# Reading a nanobody interface on an OmpR/PhoB-type domain

The surface covered by the binder consisted of two helical stretches, rich in charged side chains, and the loop between them. It belonged to an OmpR/PhoB-type domain-containing protein from Acidobacteriota, and the binder was a 122-residue nanobody (VHH). Every structure and every verdict on binding here came from computation, and none from experiment.

Target sequence: MPKSYSFGDFTIDLDRGCLVRAGEEVKLRPKVYEALKYLIENNNRLVSKEELIRAIWPASFVTDDSLVQCLVEVRRALGDEAQRCIKTVPRRGYMFIAEVNRVSLPRFDETSPVTLLSRSNQRSYRLP

Starting nanobody: QVQLQESGGGLVQAGGSLRLSCAAAGRTDSIVRVGWFRQAPGKEREFVGTMFRSSGSTYYADSVKGRFIISRDNAKNTVYLQMNSLKPEDTAVYYCAAQVKDAVTGRYYVYWGQGTQVTVSS

This is the structural model for those sequences.
Amino acid sequence: MPKSYSFGDFTIDLDRGCLVRAGEEVKLRPKVYEALKYLIENNNRLVSKEELIRAIWPASFVTDDSLVQCLVEVRRALGDEAQRCIKTVPRRGYMFIAEVNRVSLPRFDETSPVTLLSRSNQRSYRLP
Amino acid sequence: QVQLQESGGGLVQAGGSLRLSCAAAGRTDSIVRVGWFRQAPGKEREFVGTMFRSSGSTYYADSVKGRFIISRDNAKNTVYLQMNSLKPEDTAVYYCAAQVKDAVTGRYYVYWGQGTQVTVSS
């Protein structure tokens, strides 16, 4: 269970539901945060516009203009005008391409406190 | 272009059932999902539930989950909303909507029906 994702100078704090840069919160609208989180959770895989719209607006019927605006705001927050974090694949979708480090909370193990030490420097990595 | 026509609304007593229909016409092969929304007087339009065309999977608002069931008849290009255990709070104009992907441009559009009134009396 990841507690956060980090990439470059940024962290997604899953418990607080926010983006953090160098210890300071970067304000994002809720849908913008959800778009960024979804792309990070699916990094290095092409994510279509349909998939993003379905994931971010499951209970709303929106046009792709809503998604485009979210991506503009994500890129502004990341300083990603050169698409070093999020690549647009024309007519197909988006892919998060920055290296993502997943930080997991250690599981409490009543029988093995050494487990916490052995996992303190490891990153959780999960591919769907 | 897609045209949607709702039907099946009416007056029903609390605890009763109604089935709404949403008949689709036009470029129906371009529809990616159909959804039901409702608007009570003085309130904003709210989501009820949706069905994705390709998988047939459904997703419902918490307020109707377990009472409302979306189904379809592909031969008739029609999506249904079966409303069971109706409550006065379900009184609203019910709309169907279709999210459509234009195959040529790849752009997404939303088409709405005209709405059908459902009134649940106590």

Residues were numbered sequentially along each chain, without an antibody numbering scheme.

The target's loop ran from Trp57 to Thr63, with Lys49, Glu50, Ile53 and Arg54 on the helix before it and Asp64 and Asp65 on the helix after it. In the starting model, the nanobody's Arg33, Phe37, Thr50, Ala97, Gln99 and Val110 surrounded the loop's Phe61. Each mutant was built on the best design so far, called the current lead, and compared with it.

## 1. Q99W

The Q99W mutant was inferior by the score to the starting design. Gln99, in CDR3, had rested against the target's Phe61 and hydrogen-bonded to the backbone of Val62. With tryptophan there, no reliable binding pose emerged. The rigid indole probably could neither fit the space nor reproduce the amide's hydrogen bond. The starting design remained the current lead.

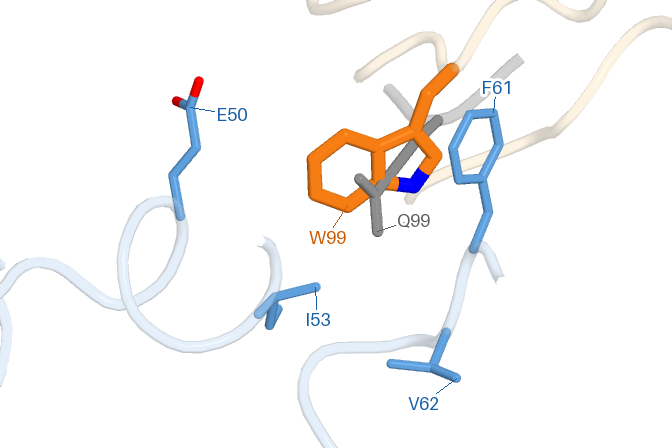
Q99W is shown near the target's Glu50, Ile53, Phe61 and Val62, with the old side chain gray, the new one orange and target residues blue. Here and below, any dashes link polar atoms that lie close in one sampled model; some don't hold up in repeat predictions, and the text doesn't count them.

## 2. R33D and A97G

Together, R33D and A97G were far inferior by the score. Arg33, in CDR1, had hydrogen-bonded to the target's backbone at Trp57, Pro58 and Ser60, and both it and CDR3's Ala97 had touched Phe61. The mutant could not be placed with confidence. Aspartate cannot donate hydrogen bonds to backbone carbonyls as arginine can, and glycine lacks alanine's methyl group, so either loss could have mattered. Neither substitution was kept.

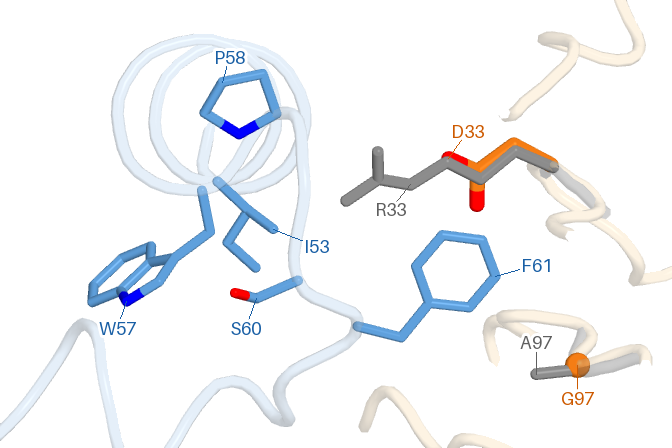
R33D and A97G are laid onto the earlier design's pose, beside the target's Ile53, Trp57, Pro58, Ser60 and Phe61.

## 3. F52W and R107H

The mutant carrying F52W and R107H was far superior by the score. In CDR2, Phe52 had lain against the target's Arg54, and the larger Trp52 reached Glu50 as well. In CDR3, Arg107 had formed salt bridges with the target's Asp64 and Asp65, whereas His107 simply leaned on Asp64. Broader aromatic coverage of the helix may have explained the gain, although the substitutions were not tested separately. This mutant became the current lead.

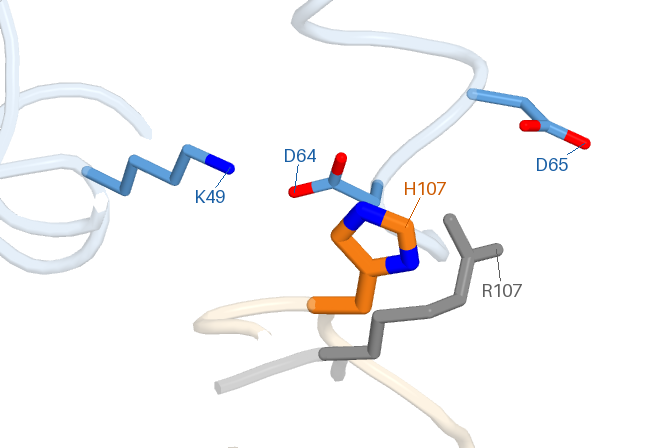
R107H is shown with the target's Lys49, Asp64 and Asp65.

## 4. G35T

G35T proved inferior by the score. Gly35, in CDR1, had only grazed the target's Phe61. Threonine made fuller contact, but the pose shifted. The nanobody gained hydrogen bonds from Ser54 to Glu50 and from Tyr108 to Asp64, and a salt bridge from Lys101 to Asp64. It lost the Arg33 bond to the Trp57 backbone, the Thr50 contact with Phe61 and the Tyr59 contact with Ala59. The added side chain seemed to push the target's loop out of its seat, and Gly35 stayed.

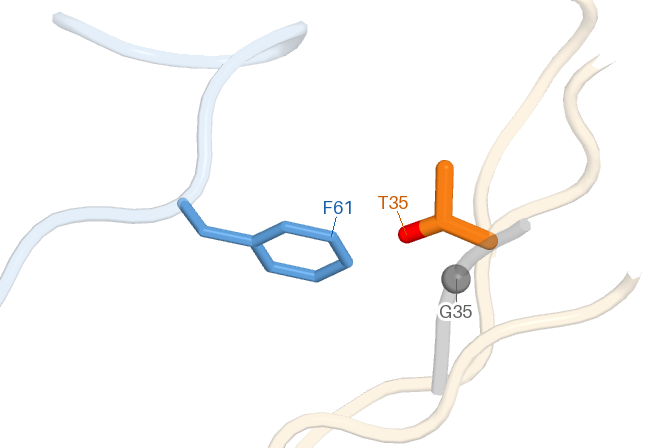
G35T is shown beside the target's Phe61.

## 5. V32Y, S54N, K101W and V104Q

Combining V32Y, S54N, K101W and V104Q gave a mutant far inferior by the score. In CDR1, Val32 had skimmed the target's Glu50, and tyrosine merely skimmed Glu50 and Arg54. Asn54 in CDR2 lost serine's faint contact with that pair. In CDR3, Gln104 lost valine's faint contact with Arg91, and position 101 had no lasting partner before or after.

Elsewhere, the nanobody's Tyr108 gained a backbone hydrogen bond to Asp64, while Trp52 left Glu50 and Val110 left Val62. These modest changes did not readily explain so large a drop. The current lead stood.

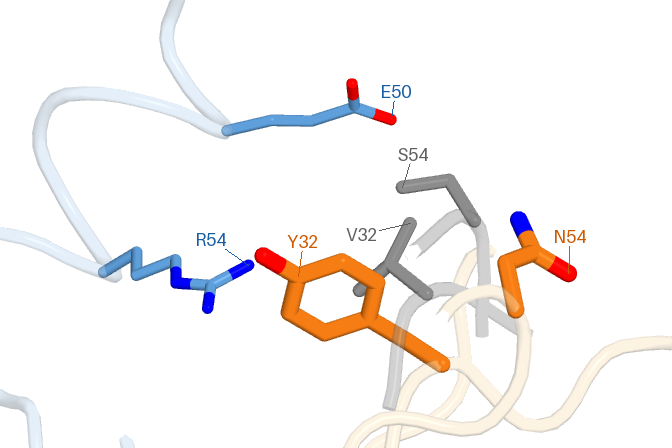
V32Y and S54N are shown with the target's Glu50 and Arg54.

## 6. W52D and K101Y

By the score, W52D with K101Y was inferior. Trp52 had covered the target's Glu50 and Arg54. Aspartate formed a salt bridge with Arg54 but also brought negative charge close to Glu50. Tyr101, like the lysine before it, found no stable partner.

The nanobody's Arg33 also ended up near the like-charged Arg54, while Phe37 gained contact with Ser60 and the Tyr108 backbone bonded to Asp64. Charge repulsion and lost aromatic surface plausibly outweighed these gains. Both substitutions were dropped.

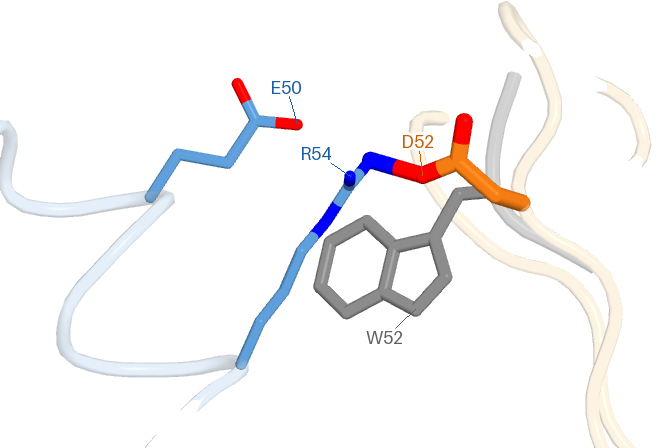
W52D is shown with the target's Glu50 and Arg54.

## 7. Y108I

Y108I was superior by the score. Tyr108, in CDR3, had stretched across the target's Lys49, Glu50, Ile53, Thr63 and Asp64, hydrogen-bonding to the Glu50 backbone. Isoleucine retained Ile53, Thr63 and Asp64 and bonded to Asp64 through its own backbone.

The nanobody's Trp52 lost contact with Glu50, but Lys101 now lay against that glutamate in a salt bridge. The compact side chain may have preserved the nonpolar contact while opening Glu50 to a charged partner. This mutant took over as the current lead.

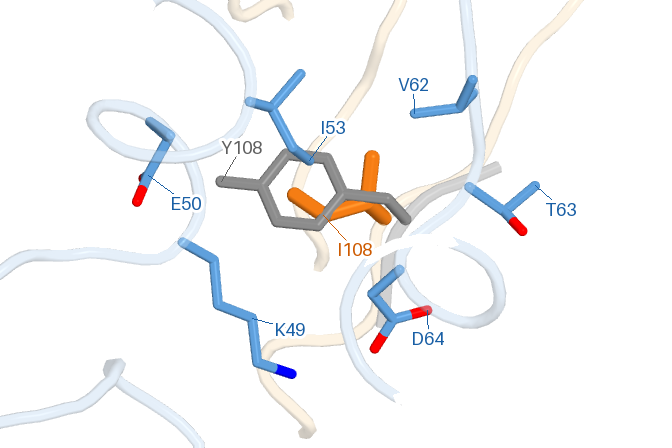
Y108I is shown among the target's Lys49, Glu50, Ile53, Val62, Thr63 and Asp64.

## 8. V104Y

V104Y left the score essentially unchanged. Valine and tyrosine at this CDR3 position each made only a glancing contact with the target's Arg91. The site probably lay too far toward the rim for a larger ring to help, and Val104 was retained.

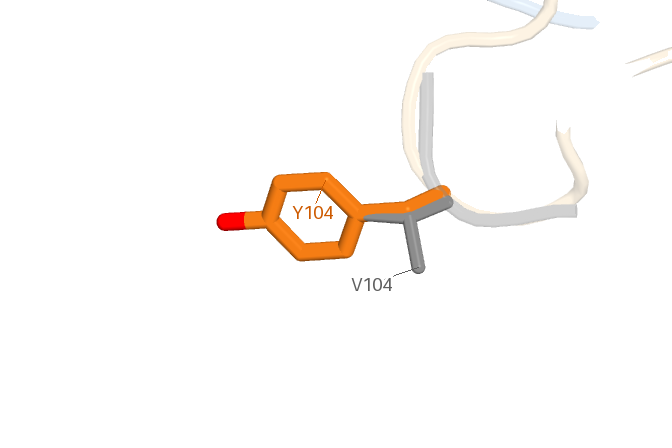
V104Y is shown with no target residue close enough to be drawn.

## 9. V34M

The V34M mutant was about level with the current lead by the score. Methionine, like valine, hardly reached the target's Phe61 from this CDR1 position, perhaps because the side chain faced the nanobody's core. A new hydrogen bond from the nanobody's Ser57 to the target's Arg54 brought no clear benefit. The substitution was not carried forward.

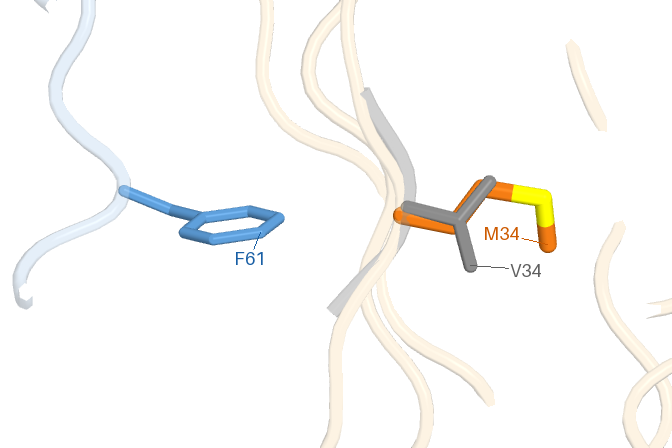
V34M is shown with the target's Phe61.

## 10. S55D, A103I, H107R and Y109D

The set S55D, A103I, H107R and Y109D came out superior by the score. In CDR2, Ser55 had brushed the target's Arg54, and aspartate made a salt bridge with it. In CDR3, the restored Arg107 replaced histidine's hydrogen bond to Asp64 with close contact and a salt bridge. Position 103 still had no consistent partner, and position 109 still only grazed Thr63.

The nanobody also gained contacts from Trp52 to Ile53 and from Ile108 to Lys49, plus a Ser54 hydrogen bond to Arg54, while Val110 lost Val62. Better charge matching was a likely cause, though no substitution was isolated. All four entered the current lead.

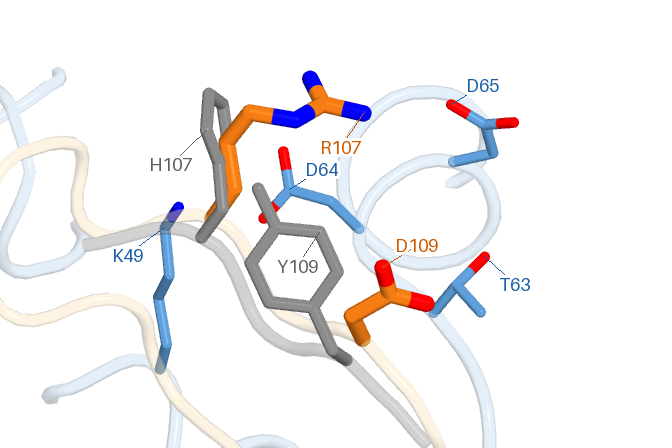
H107R and Y109D are shown with the target's Lys49, Thr63, Asp64 and Asp65.

## 11. G35R, D55E, A97F and G106E

With G35R, D55E, A97F and G106E, the mutant was far inferior by the score. The nanobody's Gly35 and Ala97 had bordered the target's Phe61, Asp55 had paired with Arg54, and the backbone of Gly106 in CDR3 had hydrogen-bonded to Lys49. The mutant yielded no trustworthy pose. Crowding around Phe61 by arginine and phenylalanine was a plausible cause, but the other substitutions could have contributed. None was adopted.

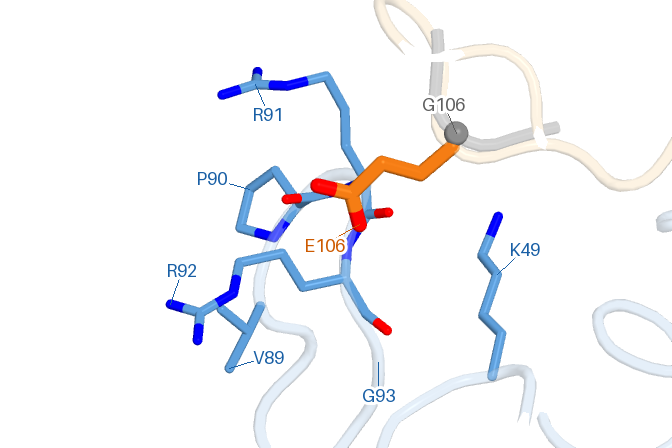
G106E is laid onto the earlier design's pose, near the target's Lys49, Val89, Pro90, Arg91, Arg92 and Gly93.

## 12. R33W and T50M

The pair R33W and T50M scored as far inferior. Arg33 had bonded to the target's loop backbone and, along with Thr50 in CDR2, had flanked Phe61. The mutant's placement was too uncertain to interpret. Tryptophan could not supply arginine's array of hydrogen-bond donors, and the longer methionine may have intruded on the space for Phe61. The current lead was unchanged.

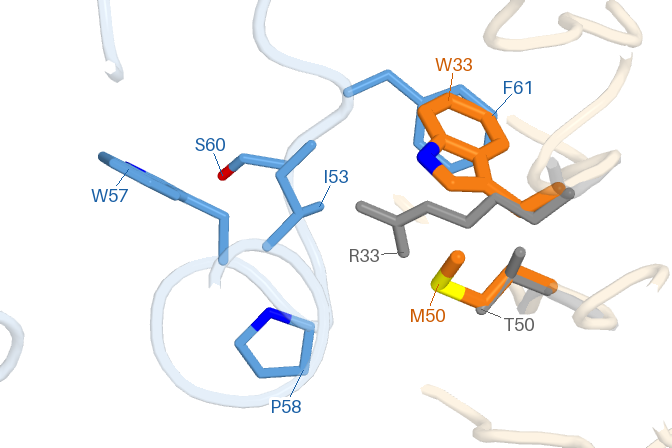
R33W and T50M are laid onto the earlier design's pose, beside the target's Ile53, Trp57, Pro58, Ser60 and Phe61.

## 13. Q99I, T105Q, G106W and I108N

The CDR3 substitutions Q99I, T105Q, G106W and I108N were jointly far inferior by the score. Ile99 still met the target's Phe61 but lacked glutamine's contact with Ile53 and its bond to the Val62 backbone. Gln105 lost threonine's light touch on Arg91, and Trp106 lost the backbone bond to Lys49. Asn108 kept only Thr63, giving up Lys49, Ile53 and the hydrogen bonding to Asp64.

The target's Glu50 exchanged Val32 and the Lys101 salt bridge for contact with the nanobody's Trp52 and a bond to its Ser54. CDR3 appeared to have lost much of its hold, and the set was discarded.

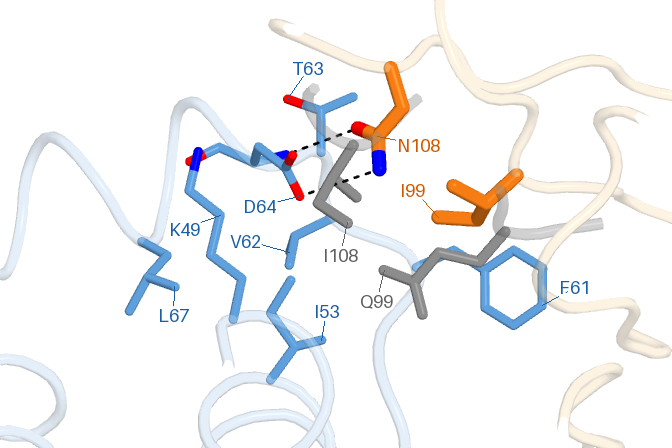
I108N and Q99I are shown among the target's Lys49, Ile53, Phe61, Val62, Thr63, Asp64 and Leu67.

## 14. V104A and I108Y

V104A together with I108Y was inferior by the score. Where valine had grazed the target's Arg91, Ala104 formed a backbone hydrogen bond to it. Tyr108 kept isoleucine's contacts with Lys49, Ile53 and Asp64, including the hydrogen bonding, but lost Thr63.

The nanobody's Trp52 moved from Ile53 to Glu50, Val32 and Lys101 no longer lay against Glu50, and Val110 regained Val62. The result agreed with the earlier preference for isoleucine at 108, though V104A may have played a part. The current lead held.

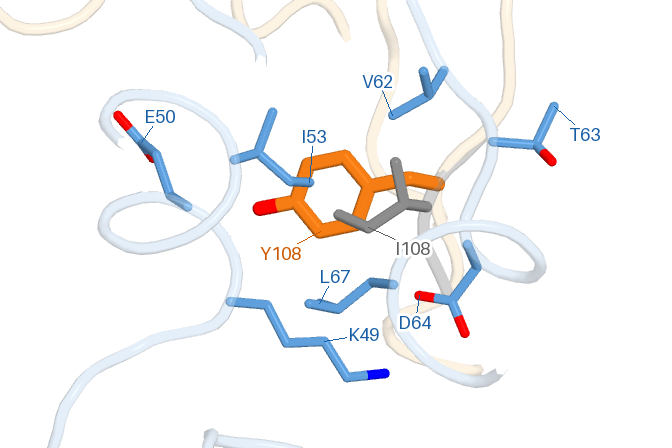
I108Y is shown among the target's Lys49, Glu50, Ile53, Val62, Thr63, Asp64 and Leu67.

## 15. G35R

On its own, G35R was far inferior by the score. The nanobody's Gly35 had sat at the edge of the target's Phe61, and with arginine no dependable pose was found. This substitution alone could therefore have accounted for the drop in mutant 11. Taken with G35T, it suggested that Phe61 needed the room left by glycine, which was kept.

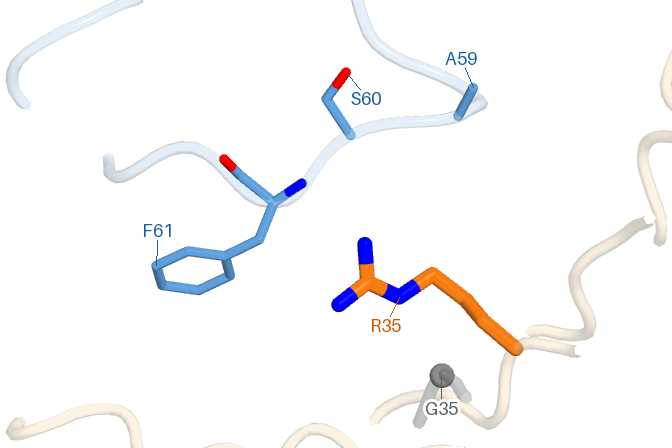
G35R is shown with the target's Ala59, Ser60 and Phe61.

## 16. R33V, Y59K, K101F and D109G

The mutant with R33V, Y59K, K101F and D109G was far inferior by the score. Val33 touched the target's Phe61 but made none of arginine's bonds to the loop backbone. In CDR2, Lys59 kept tyrosine's contact with Pro58 and lost Ala59. Phe101 lay against Lys49 instead of pairing with Glu50, and position 109 remained marginal to Thr63.

The nanobody's Val110 regained Val62, but Trp52 lost Ile53 and Ser54 lost its bond to Arg54. The missing hydrogen bonds and salt bridge probably mattered, in unknown proportions. The substitutions were rejected.

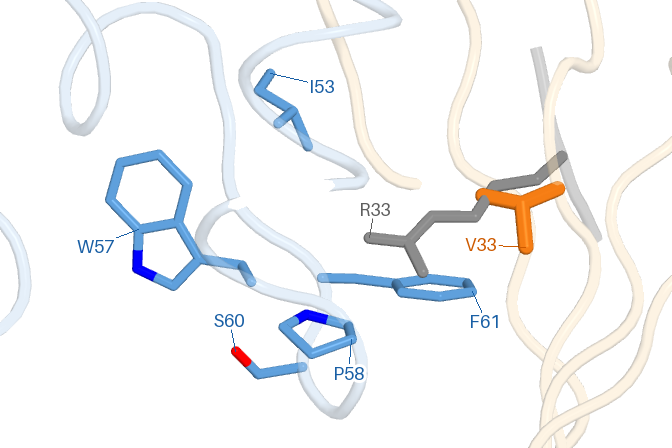
R33V is shown with the target's Ile53, Trp57, Pro58, Ser60 and Phe61.

## The resulting design and the target's preferences

Mutant 10 was the best overall, far superior by the score to the start and with a confidently predicted interface. It carried F52W, S55D, A103I, Y108I and Y109D, with position 107 back at arginine.

Final nanobody: QVQLQESGGGLVQAGGSLRLSCAAAGRTDSIVRVGWFRQAPGKEREFVGTMWRSDGSTYYADSVKGRFIISRDNAKNTVYLQMNSLKPEDTAVYYCAAQVKDIVTGRIDVYWGQGTQVTVSS

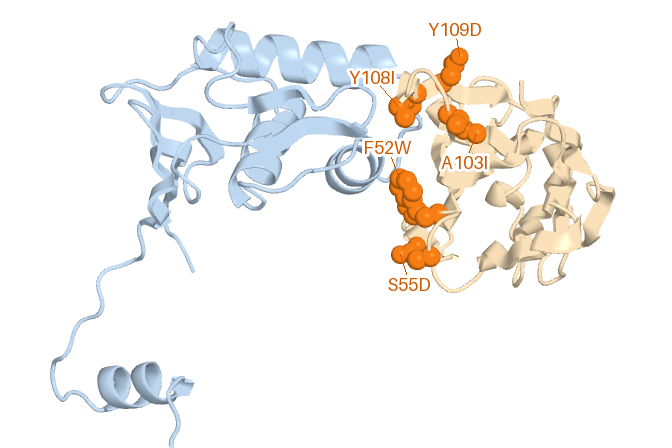
The whole final complex is shown with the target pale blue, the binder pale orange and the side chains that differ from the start as orange spheres.

At the target's loop, the predictions favored a pocket for Phe61 lined by the nanobody's Phe37, Thr50, Ala97 and Val110, with glycine at 35 leaving room. Arg33 and Gln99 supplied hydrogen bonds to the loop backbone, and every mutant replacing either was inferior, although Arg33 was never changed alone. Aromatic Phe47 and Tyr59 covered the loop around Pro58 and Ala59.

At the helices, the predictions favored a broad aromatic ring at nanobody position 52 and a compact hydrophobic side chain at 108, both reaching the target's Ile53. Around them, the best design matched charges: Asp55 with the target's Arg54, Lys101 with Glu50 and Arg107 with Asp64. Of these preferences, only isoleucine at 108 was supported by a lone substitution.

Larger side chains at 34 and 104 offered no predicted gain. The models argued against crowding Phe61, removing the side chains that bonded to the loop backbone, and placing an acid close to the target's Glu50.